# Shaping a minibinder for Salmonella NudI

The target is the nucleoside triphosphatase NudI from Salmonella typhimurium.

Target sequence: MRQRTIVCPLIQNDGCYLLCKMADNRGVFPGQWALSGGGVEPGERIEEALRREIREELGEQLILSDITPWTFRDDIRIKTYADGRQEEIYMIYLIFDCVSANRDICINDEFQDYAWVKPEELALYDLNVATRHTLALKGLL

Starting binder: NDNMTPDEVLAAAFFLISLLAAEDDDPDGDDDVIDSLEARLLELKPRMPPSQQEQFEAIVAIQRERNRAKRAQ

Here is the predicted structure of the unmutated complex.
Amino acid sequence: MRQRTIVCPLIQNDGCYLLCKMADNRGVFPGQWALSGGGVEPGERIEEALRREIREELGEQLILSDITPWTFRDDIRIKTYADGRQEEIYMIYLIFDCVSANRDICINDEFQDYAWVKPEELALYDLNVATRHTLALKGLL
Amino acid sequence: NDNMTPDEVLAAAFFLISLLAAEDDDPDGDDDVIDSLEARLLELKPRMPPSQQEQFEAIVAIQRERNRAKRAQ
């Protein structure tokens, strides 16, 4: 079974948490909301991967004032190909607590929107399963 | 360290998992460090939340099996 290691920043600023709305490639309606993050590349240190993903997905103007390893979880995702073939992928999520000094976001084409969300309002968002699990583990849901 | 907080134990486990998952990128450089850290974390595991204890055990077991299988090739 193929494996991917995902670095995932849980970013807060002034008591609010960053959520990003995934692009919806299969419909007109809004996609689910998620945390930013992505795969560690061969030979890349996990802190390098985290800073690269943040730069690529959220832009170069976001200033992180604190980055702290927080926790981990795993999952099995099933990727379905156009020919109907399925592949199981073992996912390791390495989750960082992050504090930003500002809220300047320039999302890339993986996302269609973003929001800085108060803790008590996080549950109002249509969160993907991975993000829902992460926020619940933090005690935010 | 017997004085580690639950958060510090989680951070150390996070680090161990990252090293195990990357072992085939640098397979021989960290074996003694990894083994020592794992042994220490097994002693400190009860300081983790119960759900994280189970996840830690499962992830480490999977990574050790994968790395063992890769070395046998």
């Amino acid at each position: 079974m193929r494996q991917r290691t995902i670095v995932c920043p849980l970013i807060q600023n002034d008591g609010c948490y960053l959520l990003c709305k995934m692009a919806d490639n299969r419909g007109v309606f809004p996609g689910q909301w998620a945390l930013s993050g992505g795969g560690v590349e061969p030979g890349e240190r996990i802190e390098e991967a985290l800073r690269r993903e943040i730069r690529e997905e959220l832009g170069e103007q976001l200033i992180l004032s604190d980055i702290t390893p927080w926790t981990f979880r795993d999952d099995i995702r099933i990727k379905t190909y156009a020919d109907g073939r399925q592949e199981e992928i073992y996912m390791i999520y390495l989750i960082f607590d992050c504090v930003s000094a500002n809220r300047d976001i320039c999302i890339n084409d993986e996302f269609q929107d973003y929001a800085w969300v108060k803790p008590e309002e996080l549950a109002l968002y249509d969160l993907n399963v991975a993000t829902r699990h992460t926020l619940a583990l933090k005690g935010l849901l | 360290n017997d004085n580690m907080t639950p958060d510090e134990v989680l951070a150390a486990a996070f680090f161990l998992i990252s090293l195990l998952a990357a072992e085939d990128d640098d397979p021989d450089g960290d074996d003694d460090v990894i083994d020592s850290l794992e042994a220490r974390l097994l002693e400190l595991k009860p300081r983790m939340p119960p759900s994280q204890q189970e996840q830690f055990e499962a992830i480490v077991a999977i990574q050790r099996e994968r790395n063992r299988a890769k070395r046998a090739q």

None of these binders has been made or tested, and every structure and binding effect is a prediction.

## Around the target's F72

What happens when the binder takes I17L, Q52E and Q55R? I17, on helix 1, and Q55, on helix 3, rest against the target's F72, while Q52 hydrogen-bonds to its T71 and F72 backbone. The result is a large predicted loss against the starting design, our template. R55 takes over those bonds, but E52 and L17 hardly reach the target, so looser packing may be responsible.

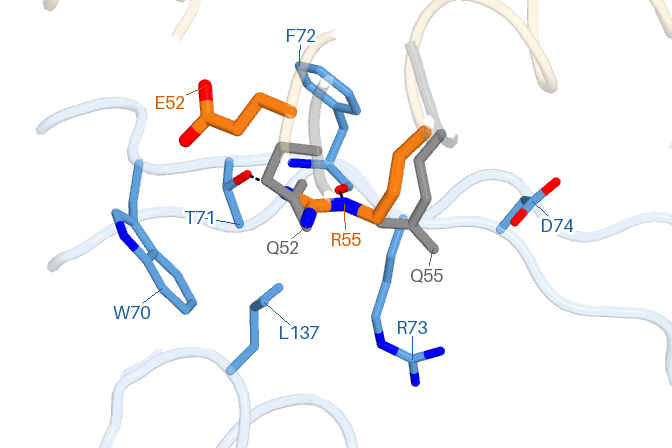
Q55R and Q52E near the target's T71 and F72, with old side chains gray, new ones orange and target residues blue. Dashes in these pictures mark polar contacts in a single prediction; only those that persist from model to model count as bonds in the text.

How about Q55Y, F56I, I62W and R66Q along helix 3? Q55 and F56 touch the target's F72, I62 its Y90, and R66 its M1 and Q3. This candidate suffers a large predicted loss. It cannot be placed reliably on the target, so contacts offer no explanation.

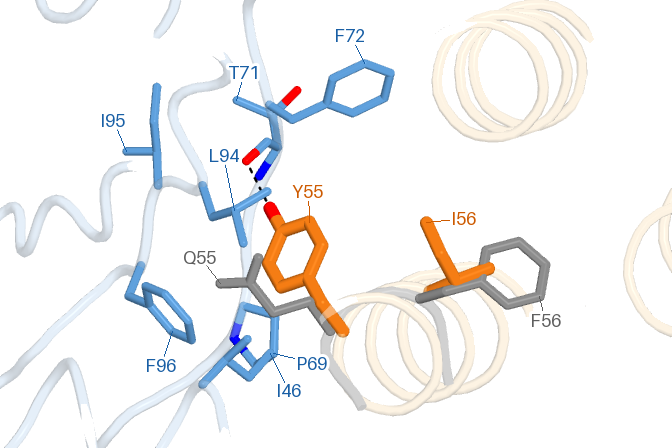
Q55Y and F56I, with the old binder overlaid on the new pose and the target's I46, F72 and F96 drawn.

Can I17L and Q55R work with S51R and R66I? Beyond the two F72 contacts, this alters S51, which grazes the target's L137, and R66, which bonds to its M1 backbone. Again the predicted loss is large. R55 forms a salt bridge with the target's D74 and I66 meets its Y90, but R51 finds no lasting partner. The binder's A13 and L17 leave F72 and Q52 loses its backbone bond there, which may outweigh the additions.

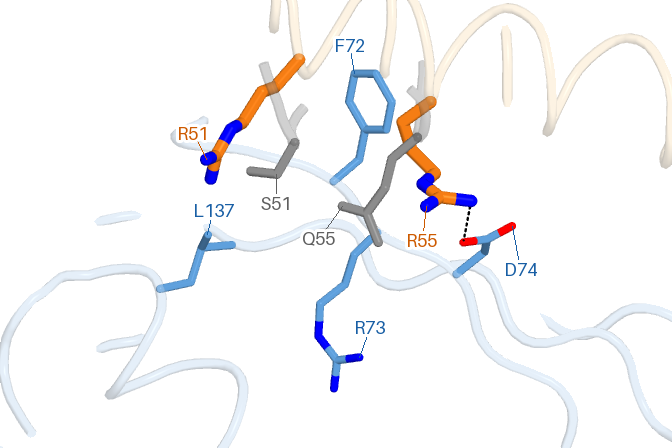
Q55R and S51R beside the target's F72, D74 and L137.

What do S18D, Q52L, F56I and R66H do? S18 lies against the target's I46, F56 against its F72, and Q52 and R66 supply hydrogen bonds. Together they bring a large predicted loss. All four replacements touch the target, but those bonds disappear, and a charged aspartate beside the hydrophobic I46 is plausibly costly too.

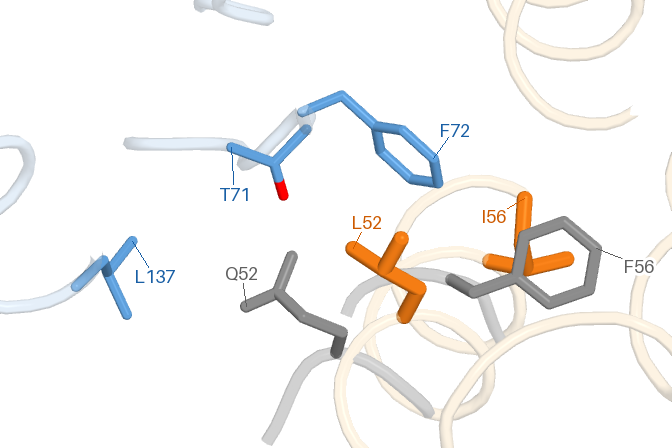
Q52L and F56I with the target's T71, F72 and L137.

## The flanks at R45, I46 and D74

And L10M, F15E and A58R? L10 sits against the target's F72, whereas F15 and A58 have no consistent partner. The answer is a predicted gain, and this candidate becomes the template. E15 forms a salt bridge with the target's R45 and bonds to its I46 backbone, R58 pairs with its D74, and M10 spans its P69 and F72. Matching charges at two idle positions is a likely reason, though no substitution is tested alone.

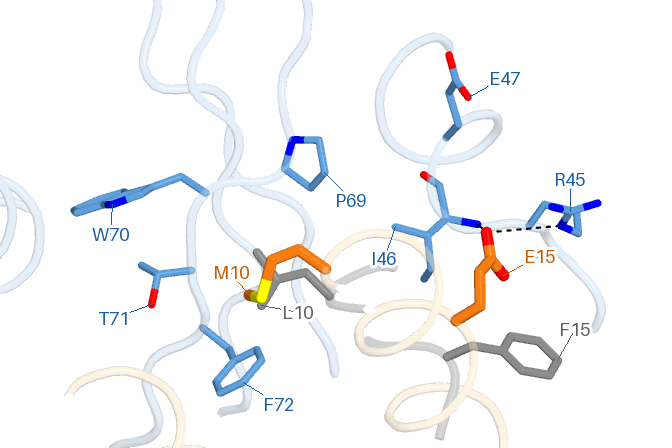
L10M and F15E near the target's R45, I46, P69 and F72, with the old binder overlaid on the new pose.

How does this template respond to Q52E, R58Y, I62M and Q63H? The outgoing residues meet the target's T71, D74, Y90 and Q3, respectively. A large predicted loss follows. E52 and M62 keep their partners, but Y58 offers D74 a hydrogen bond in place of a salt bridge, and H63 drops the bond to Q3. Weakening these polar anchors could account for it.

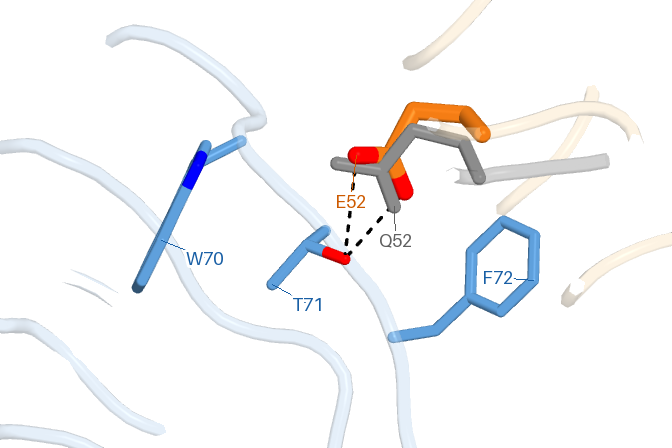
Q52E beside the target's W70, T71 and F72.

What if S18, the binder's small neighbor to the target's I46, changes alone through S18Y? There is a slight predicted gain, and the substitution is kept. The tyrosine retains I46 and also reaches the target's T5 and V40, probably covering a largely nonpolar patch that serine is too short to span.

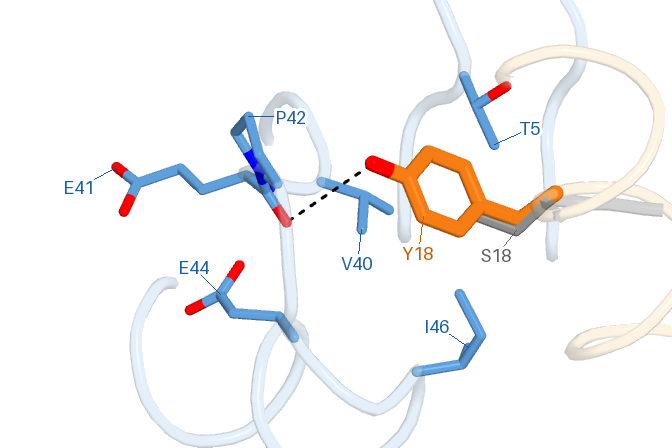
S18Y among the target's T5, V40 and I46.

## From the T71 strand to the target's N terminus

Where do M48L, S51R and Q52E lead? M48, in a binder loop, touches the target's F72, S51 is unengaged, and Q52 bonds to the target's T71. They yield a slight predicted gain and join the template. L48 and E52 preserve those contacts, while R51 bonds to T71 and the F72 backbone and leans on the target's L137. Arginine's reach may help here, although S51R and Q52E both appeared in losing candidates, so context seems to matter.

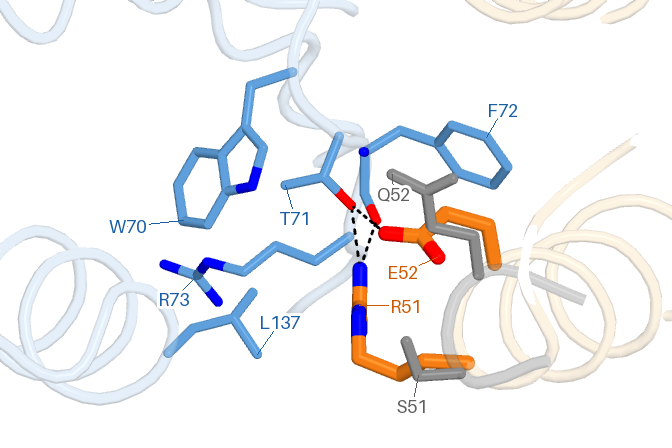
Q52E and S51R along the target's T71, F72 and L137.

What comes of F14M, Y18A, D25G and R66L? F14 nestles among target residues including I46, F72, L94 and F96, Y18 covers the V40 patch, and D25 and R66 both bond to the target's Q3. The candidate shows a predicted loss. M14 misses the target's F72 and I95, A18 only skims the surface, and G25 disengages. L66 stays in contact but makes no hydrogen bonds. Smaller side chains and missing bonds could both contribute.

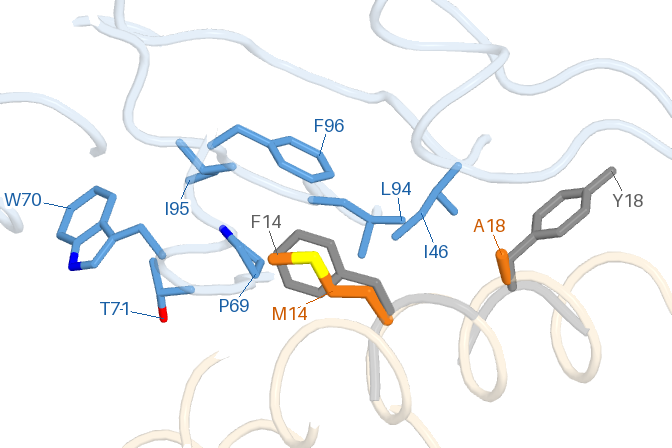
F14M and Y18A with the target's I46, P69, L94 and F96.

Does D25G matter by itself, given D25's bond to the target's Q3? It does, giving a predicted loss. Glycine has no side chain to hold Q3, and the binder's Y18 also loses a bond to the target's E41 backbone. The missing contact is the simplest explanation, though glycine may also loosen the end of helix 1.

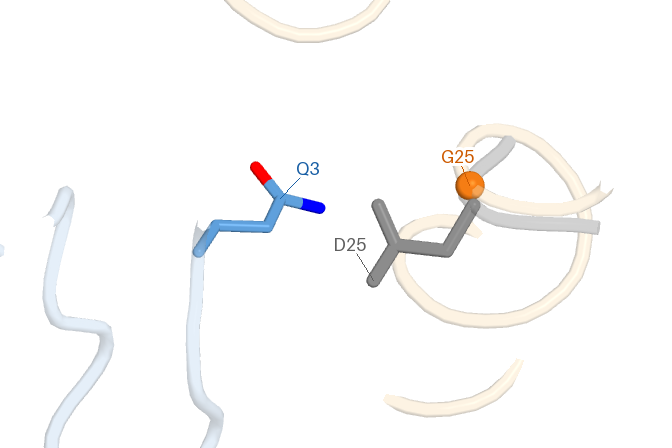
D25G next to the target's Q3.

How do L48R, Q55M and I62H fare? L48 and Q55 touch the target's F72, Q55 also bonds to its D74 backbone, and I62 rests on its Y90. The predicted loss is large. M55 and H62 remain in contact, but the backbone bond is gone and R48 has no stable partner. Trading two hydrophobic side chains for polar ones may add to the cost.

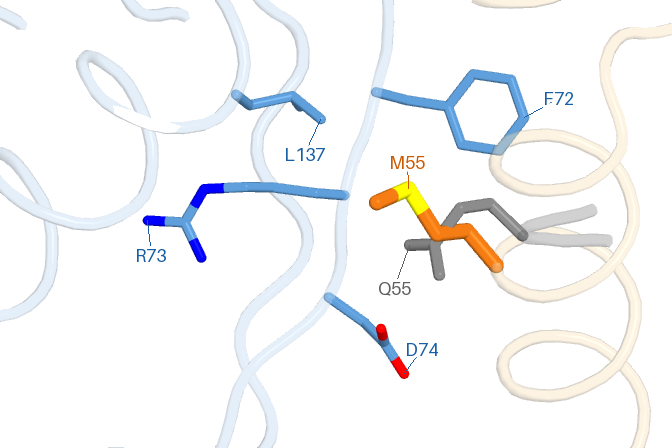
Q55M near the target's F72, R73, D74 and L137.

## The edges at P69 and M1

What is the effect of A11L, I17L and F56V? A11 just brushes the target's P69, while I17 and F56 lie against its F72. Predicted binding is essentially unchanged, and the template stays. L11 reaches the target's I46 and F96, and L17 and V56 both keep F72. New packing may be offset by losses elsewhere, including the binder's D25 bond to Q3.

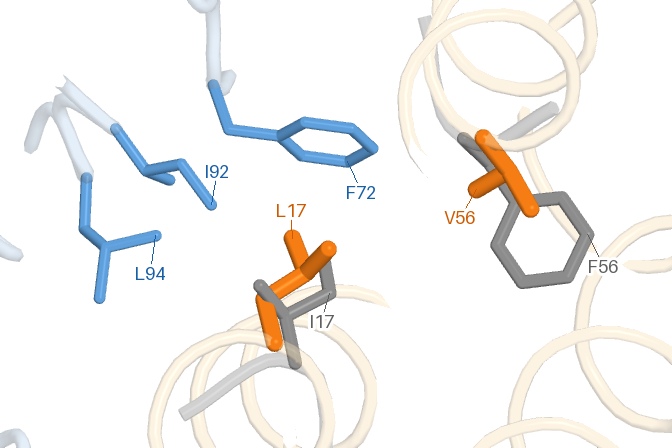
I17L and F56V around the target's F72, I92 and L94.

Does D7A make a difference, where D7 only grazes the target's T68 and P69? The prediction is about level, so D7 remains. Alanine makes the same faint contacts, suggesting that the charge matters little here.

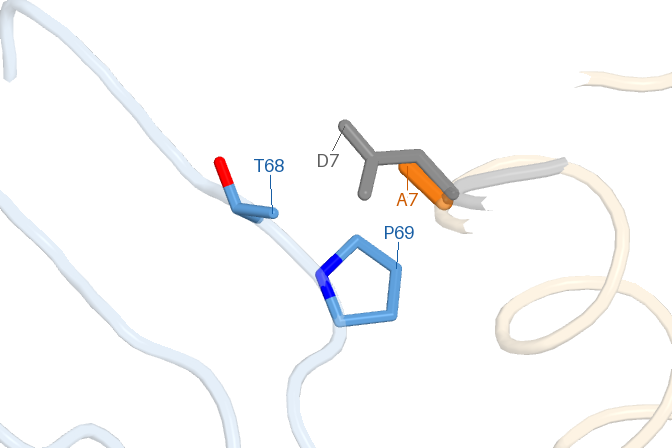
D7A beside the target's T68 and P69.

What about D7M, R51I and R66Y? D7 is peripheral, R51 bonds to the target's T71 and F72, and R66 to its M1 and Q3. This combination produces a predicted loss. M7 settles against the target's T68 and P69, and Y66 keeps the M1 bond, but I51 disengages and several bonds to Q3 vanish. The added packing apparently cannot repay those polar contacts.

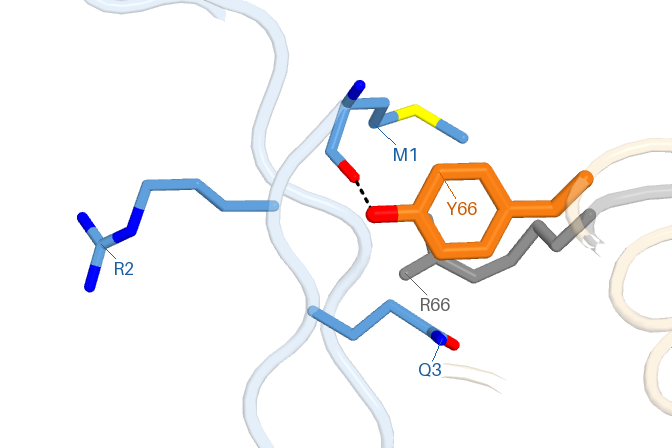
R66Y at the target's M1, R2 and Q3.

How do A11L and F56V behave alongside D24V and R66I? A11 is near the target's P69, F56 is on its F72, D24 has no regular partner, and R66 bonds to its M1 and Q3. The outcome is a predicted gain, and all four are kept. L11 fits against the target's P69 and F96, V56 holds F72, V24 brushes Q3, and I66 lies across M1, Q3 and Y90. The binder's D25 now forms a salt bridge with the target's R2 and bonds to the Q3 backbone. This rearrangement may compensate for the arginine's lost bonds, but no single substitution can claim the credit.

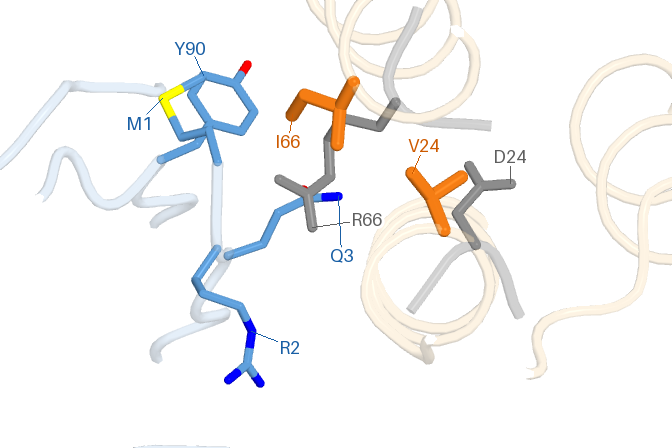
R66I and D24V by the target's M1, R2, Q3 and Y90.

## The whole interface

That candidate is the best of the series, with a confidently modelled interface and a large predicted gain over the start.

Final binder: NDNMTPDEVMLAAFELIYLLAAEVDDPDGDDDVIDSLEARLLELKPRLPPREQEQVERIVAIQREINRAKRAQ

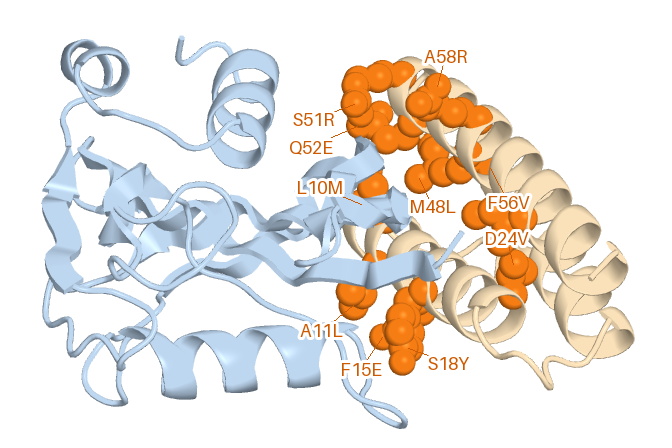
The final complex, with the target pale blue, the binder pale orange and side chains that differ from the start as orange spheres.

The predictions favor a hydrophobic center. The binder's aromatic F14 sits among the target's I46, L94 and F96, while binder residues M10, I17, V56 and I59 surround its F72. A tyrosine at binder position 18 extends the cover to the target's V40, and nonpolar side chains at 11, 62 and 66 meet its P69 and Y90 at the edges.

Around that center, they favor complementary polar groups: acids at binder positions 15 and 25 for the target's R45 and R2, arginine at 58 for its D74, and hydrogen-bonding side chains at 51 and 52 for its T71 strand and at 63 for its Q3. Only the preferences at 18 and 25 rest on single substitutions. The predictions argue against glycine at 25 and, more tentatively, against shrinking the aromatics at 14 and 18, placing an acid against the target's I46, or giving up polar anchors without replacing them.